# Side chains at the interface of a minibinder and a DUF4259 protein

The binder covers a patch of its target, a DUF4259 domain-containing protein from Actinomycetes, made of two helices and a proline-rich loop. Small and hydrophobic side chains lie there alongside charged arginines and an aspartate. Every structure and outcome described here is computed, and none is measured.

Target sequence: MGTWGPGPFDSDTAEDYLDELEEKSASGRLVAVTTTFRATTEDGTSSEILPEEVIAAAAVVAANLPAGASLEWSEDYSDVTDWLPKPVDPILASSAMRALENVFSENESFWRSWVNAEEREEARAELDRVKALLRSAYGGGSR

Starting binder, 90 residues: SNKNAEELFKAVEEAVFKLVAQMYASEKAVDPKSKMGKELAKLGDKIYAKMIKIVGNTSLSDKEKLEKIKKASAEYKKEAEKIIEKYKNQ

Backbone model:
Amino acid sequence: MGTWGPGPFDSDTAEDYLDELEEKSASGRLVAVTTTFRATTEDGTSSEILPEEVIAAAAVVAANLPAGASLEWSEDYSDVTDWLPKPVDPILASSAMRALENVFSENESFWRSWVNAEEREEARAELDRVKALLRSAYGGGSR
Amino acid sequence: SNKNAEELFKAVEEAVFKLVAQMYASEKAVDPKSKMGKELAKLGDKIYAKMIKIVGNTSLSDKEKLEKIKKASAEYKKEAEKIIEKYKNQ
Repeated sequence: MGTWGPGPFDSDTAEDYLDELEEKSASGRLVAVTTTFRATTEDGTSSEILPEEVIAAAAVVAANLPAGASLEWSEDYSDVTDWLPKPVDPILASSAMRALENVFSENESFWRSWVNAEEREEARAELDRVKALLRSAYGGGSR
Repeated sequence: SNKNAEELFKAVEEAVFKLVAQMYASEKAVDPKSKMGKELAKLGDKIYAKMIKIVGNTSLSDKEKLEKIKKASAEYKKEAEKIIEKYKNQ
């Protein structure tokens, strides 16, 4: 069993974002993560969203999918697999994937800013696992 | 081009967001432990289940999904107003 490297919740920005979500109800969290994904669109009025927030929001969606609910995501947010209304809407999963694509299509500098190449590769691998979980929710229908 | 198909899918996403936001706004306005809050939560669960069935139905086009989600939103609004009115003069 490999060691997970820097996880989707392992930054100060991600932790601040999750702390705000934790105080909400499940429906409030659903609205909040959806709002995060919508902010990655080409509507410039909401362009304050950070890559780490999009990654954290996407991981929350993945953690609430059947395949993600059996995984350990964080000791600090040990109940994260119960944060969203169930079942998770496949449209929400596809929105998360599109938001990740949007935030990284212009942002190769995000990955280049990692000083430690091994930590960068671990972070990429963890993000790839989140993406795979998201695809399992909507890609099974060939969408 | 597939511009109309993209516009319909985005309309479905928007309709889903508006429905969920509407339910959240109602939840936020009431004490969840009150009789009114419990009835609104039960209504919300019913409507969320309908929305999930609509979105997940591979036999429906996006246009059909949009129409059905709009109906679910109208149903939520109408039933939520009845619940709120029921408790208005307590």

The binder's first helix lies across the target helices spanning S27 to R38 and P90 to R98. Its second helix meets the target's loop, P85 to D89, and nearby I91. Each mutant is made from the best design so far and compared with it.

## E13N

E13N makes predicted affinity much lower. In the binder's first helix, E13 packs against target I91, hydrogen-bonds to S95 and forms a salt bridge with R98. With asparagine, no reliable bound arrangement emerges. Shorter and uncharged, it probably cannot replace the link to the arginine.

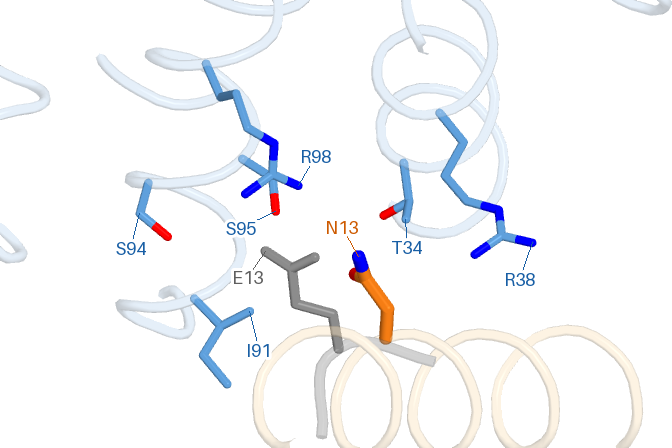
E13N laid onto the earlier design's pose near target I91, S95 and R98, with the old side chain gray, the new one orange and target residues blue. Each close-up shows one of several predicted models, with close polar atoms joined by dashes; only those that persist from model to model count as bonds in the text.

## V20Q

V20Q is computed to be favorable and is carried forward. Glutamine rests against target L30 as valine did, while binder E27 loses its hydrogen bond to target S27. These contacts do not explain the gain, though glutamine generally suits a helix better than valine does.

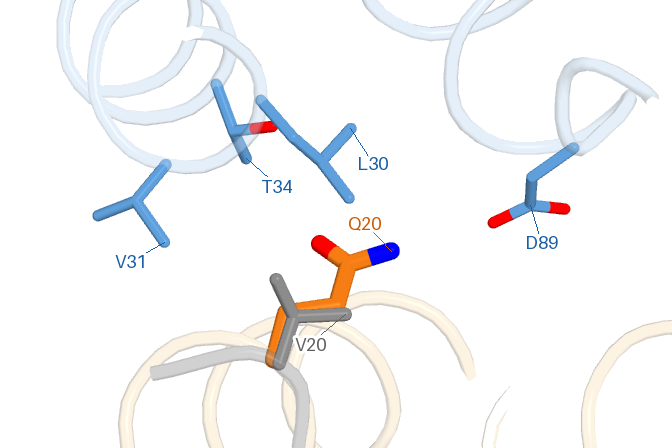
V20Q beside target L30, V31 and T34.

## I84Q

With I84Q, predicted affinity is higher, and the mutation stays. Position 84 lies in the binder's third helix, where neither residue makes steady contact with the target. Any benefit is presumably indirect.

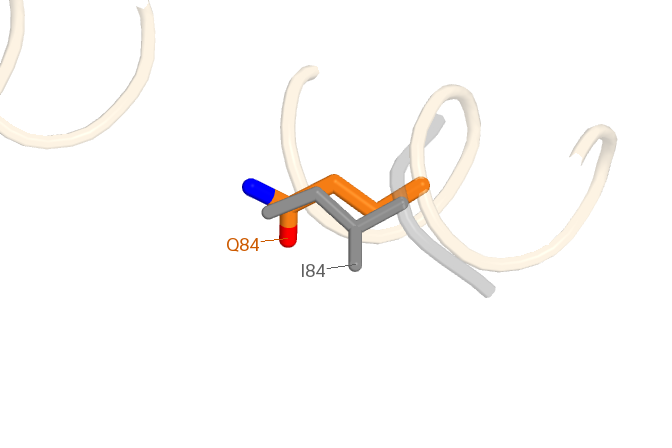
I84Q, with no target residue close enough to be drawn.

## A21L and Y24R

Together, A21L and Y24R are strongly unfavorable in the computation. Leucine, like alanine, only grazes target V31. Binder Y24 lies against target S27, G28 and V31; arginine keeps the last two and hydrogen-bonds to S25, but gives up S27. Losing the flat ring is a plausible cause, although the pair cannot be separated here.

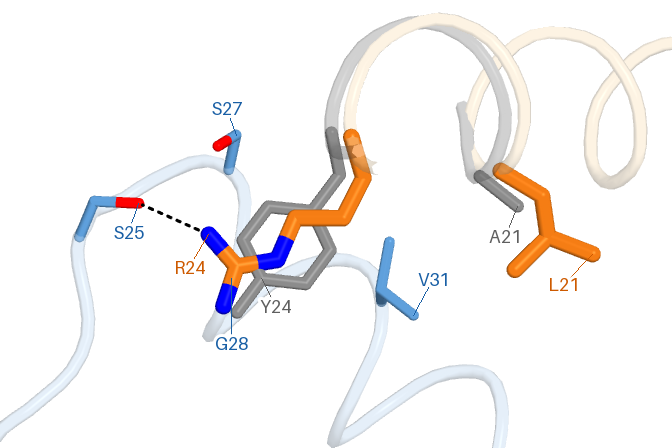
A21L and Y24R near target S25, S27, G28 and V31.

## A29S and M51Q

The mutant carrying A29S and M51Q is superior by the score and becomes the best design so far. Binder position 29 has no steady target contact before or after. In the second helix, M51 merely packs against target D89, whereas glutamine hydrogen-bonds to it. An amide is a natural partner for a carboxylate, but the gain belongs to the two mutations together.

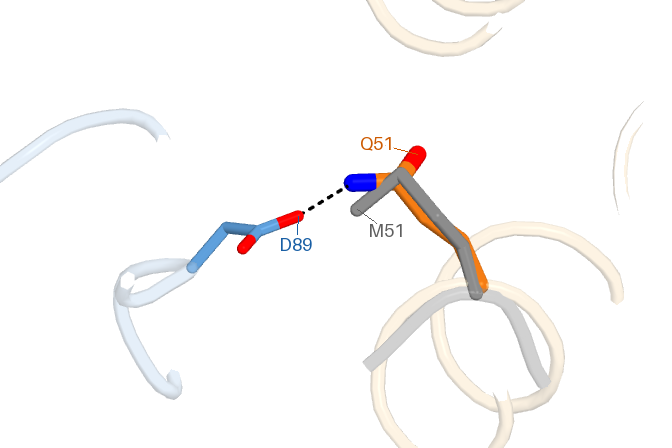
M51Q beside target D89.

## F17M

Predicted affinity falls steeply with F17M. Binder F17 lies against target T34 and R38, and the methionine mutant cannot be placed on the target with confidence. A flexible chain may be a poor substitute for a broad, rigid ring here.

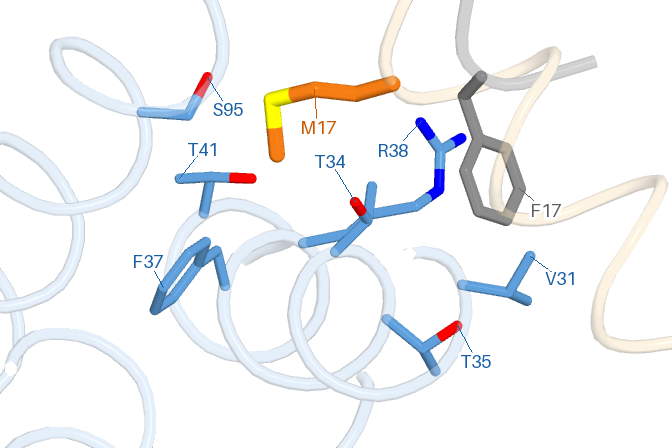
F17M among target V31, T34, T35 and R38.

## E14P and V55A

Combining E14P with V55A is far inferior by the score. Binder E14 forms a salt bridge with target R38, and V55 packs against target I91; the mutant has no dependable pose. Proline removes the charge and tends to disrupt a helix, while alanine offers less hydrophobic surface. Either or both could be responsible.

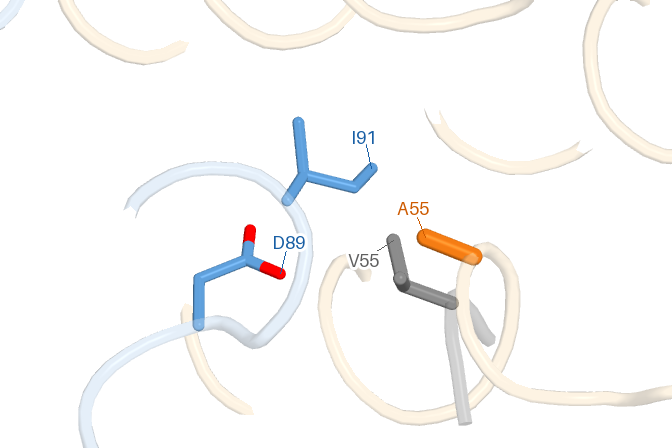
V55A near target D89 and I91.

## Y24I

Y24I gives much lower predicted affinity. The tyrosine's packing on target S27, G28 and V31 gives way to an uncertain binding mode. Glycine has no side chain, so G28 leaves a shallow surface that a ring can probably cover better than branched isoleucine can.

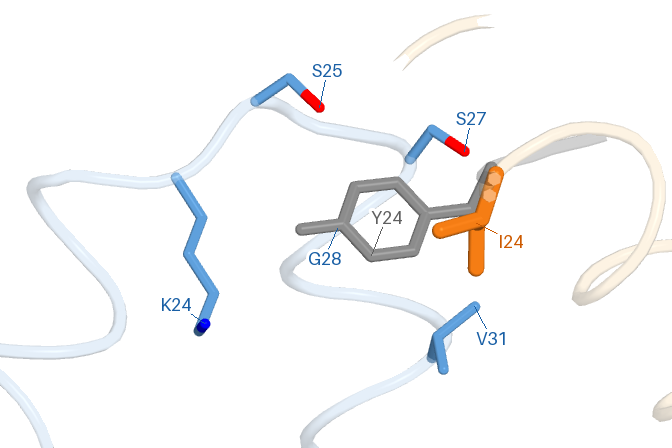
Y24I laid onto the earlier design's pose near target S27, G28 and V31.

## Y48F

Y48F is computed to be highly unfavorable. Phenylalanine still packs against target P85, but lacks the hydroxyl through which binder Y48 hydrogen-bonds to the backbone of target P87. Added packing between binder E13 and target I91 does not compensate. Since only the hydroxyl is removed, that bond appears important for holding the loop.

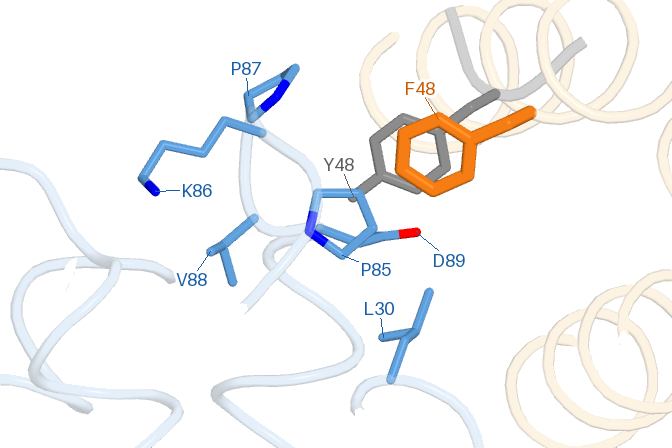
Y48F against the target loop from P85 to D89.

## Y24N and Q51I

With Y24N and Q51I, predicted affinity is far lower, and the binder's placement becomes uncertain. Asparagine removes the ring that covers target S27, G28 and V31, and the isoleucine side chain cannot hydrogen-bond to target D89 as glutamine does. How the loss divides between them is unknown.

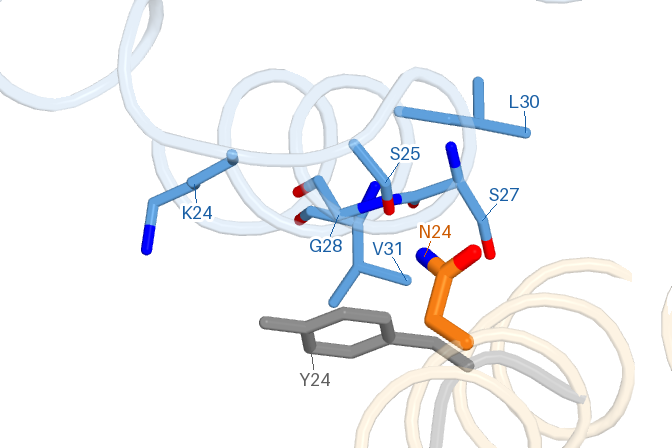
Y24N laid onto the earlier design's pose near target S27, G28 and V31.

## Y24T

By the score, Y24T is markedly inferior. Threonine packs against target S27 and V31 and hydrogen-bonds to the S27 backbone, and binder E27 regains its own bond to S27. The contact with target G28, however, is gone. As with arginine, isoleucine and asparagine, the likely problem is the missing aromatic face, which extra hydrogen bonds do not seem to replace.

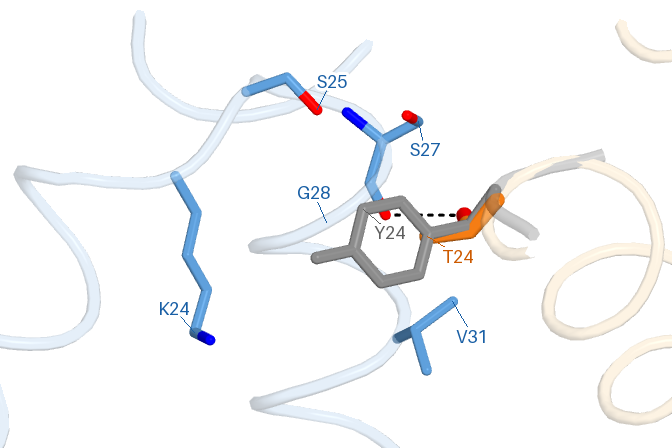
Y24T beside target S27, G28 and V31.

## I52K

The computation finds I52K very unfavorable. Binder I52 packs against target P87 and D89, and no trustworthy complex is predicted with lysine. A positive charge near an aspartate might look attractive, but this spot seems to call for nonpolar packing against the loop.

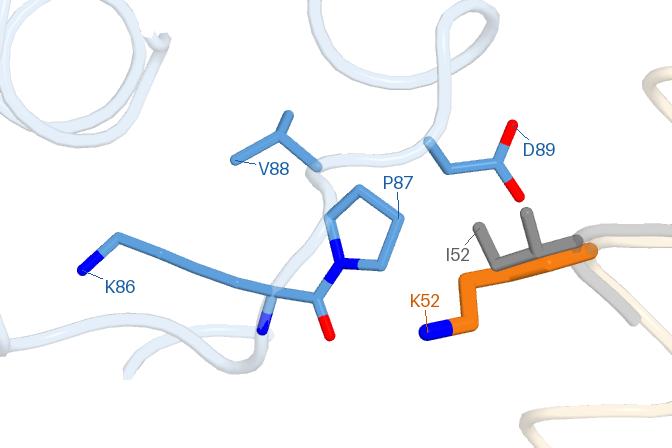
I52K near target P87, V88 and D89.

## F17I

F17I sharply lowers predicted affinity. Isoleucine still touches target T34 and R38, while binder E13 gains packing on target I91 and binder E27 a hydrogen bond to target S27. The contacts alone therefore do not account for the drop. Taken with methionine, it suggests that hydrophobicity is not enough and that the ring's size and shape matter.

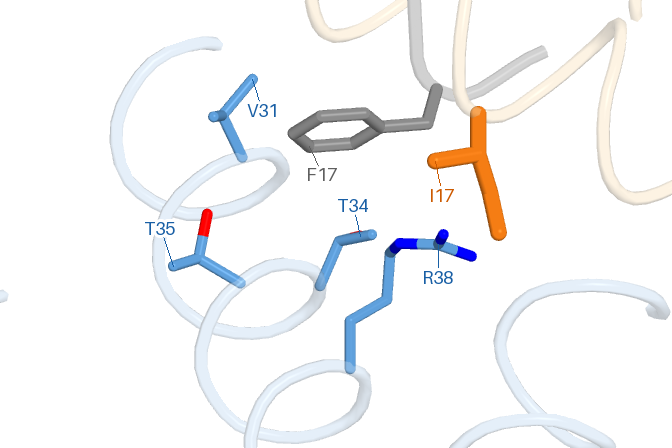
F17I beside target T34 and R38.

## V16I and V55Q

The V16I and V55Q mutant is far inferior by the score. Binder V16 only brushes target D89 and I91, while V55 packs against I91; after both mutations, the model settles on no clear pose. Isoleucine may crowd the interface, or glutamine may be too polar for I91. Both replacements of V55 come with a second mutation, so its own importance remains unproven.

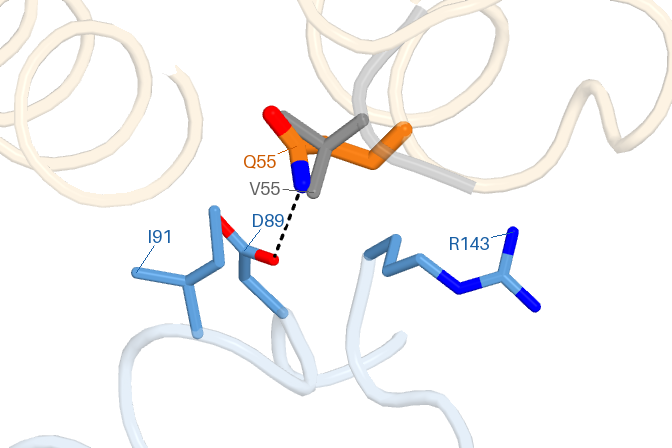
V55Q near target D89, I91 and R143.

## I52A

Predicted affinity is lower with I52A, though the drop is smaller than with lysine. Alanine keeps isoleucine's contacts with target P87 and D89, and binder Y48 gains packing on target L30, K86 and P87. A small nonpolar residue apparently preserves the arrangement but fills the space less well.

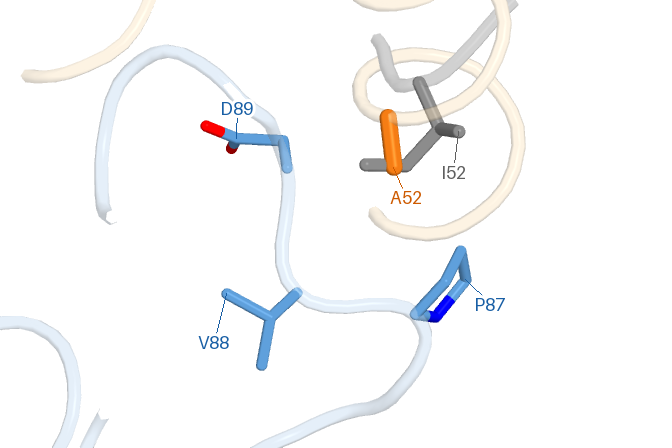
I52A beside target P87, V88 and D89.

## A21K and G56T

A21K with G56T is computed to be favorable, and both are kept. Where binder A21 only grazes target V31, lysine packs against it, probably using the hydrocarbon part of its chain. Threonine packs against target P90, whereas G56 has no steady target contact. Each extends the interface, but neither is tested alone.

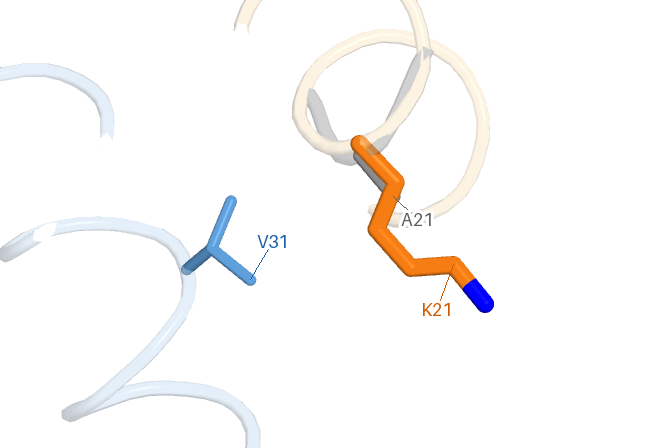
A21K beside target V31.

## Y48S

Y48S brings a large fall in predicted affinity. In the best design so far, binder Y48 packs against target P85, K86 and P87 and hydrogen-bonds to the backbone of P87 and D89. The serine mutant has no well-defined pose. Serine keeps a hydroxyl without the reach, and phenylalanine a ring without the hydroxyl, so the loop seems to need both.

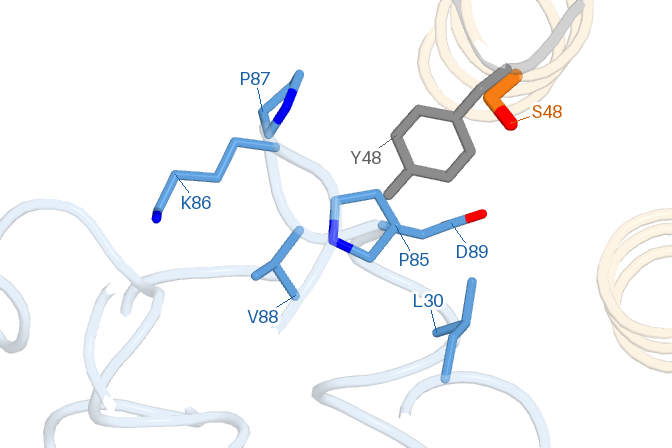
Y48S laid onto the earlier design's pose near the target loop from P85 to D89.

## The resulting design

The best design overall carries V20Q, A21K, A29S, M51Q, G56T and I84Q. Its predicted affinity is far higher than that of the starting binder, and its interface is modelled with confidence. Binder E6 forms a salt bridge with target R143, F9 packs against target I91 and R143, and E27 again hydrogen-bonds to target S27.

Final sequence: SNKNAEELFKAVEEAVFKLQKQMYASEKSVDPKSKMGKELAKLGDKIYAKQIKIVTNTSLSDKEKLEKIKKASAEYKKEAEKIQEKYKNQ

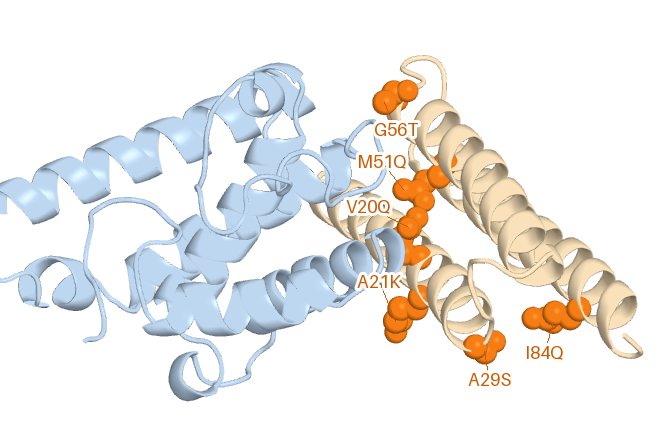
The whole final complex, with the target pale blue, the binder pale orange and the side chains that differ from the start as orange spheres.

## What this target wants from a binder

The predictions favor three aromatic residues on the binder: phenylalanine at 17 against target T34 and R38, tyrosine at 24 over target S27, G28 and V31, and tyrosine at 48 with its hydroxyl reaching the target loop's backbone. They also favor glutamate at 13 opposite target R98 and a bulky nonpolar residue, here isoleucine, at 52 against target P87 and D89. Glutamate at 14 opposite target R38 and valine at 55 against target I91 are worth keeping, on the weaker evidence of paired mutations.

Predicted gains come from around these anchors. Glutamine is favored at binder positions 20 and 84, for reasons the contacts leave open. Glutamine at 51 facing target D89, lysine at 21 on target V31 and threonine at 56 on target P90 each belong to a favorable pair.

The predictions argue against replacing the rings with nonaromatic side chains, removing the hydroxyl at 48, swapping the glutamate at 13 for a short neutral residue, or putting lysine or alanine at 52. Proline within the first helix is also best avoided, though it appears only in a pair.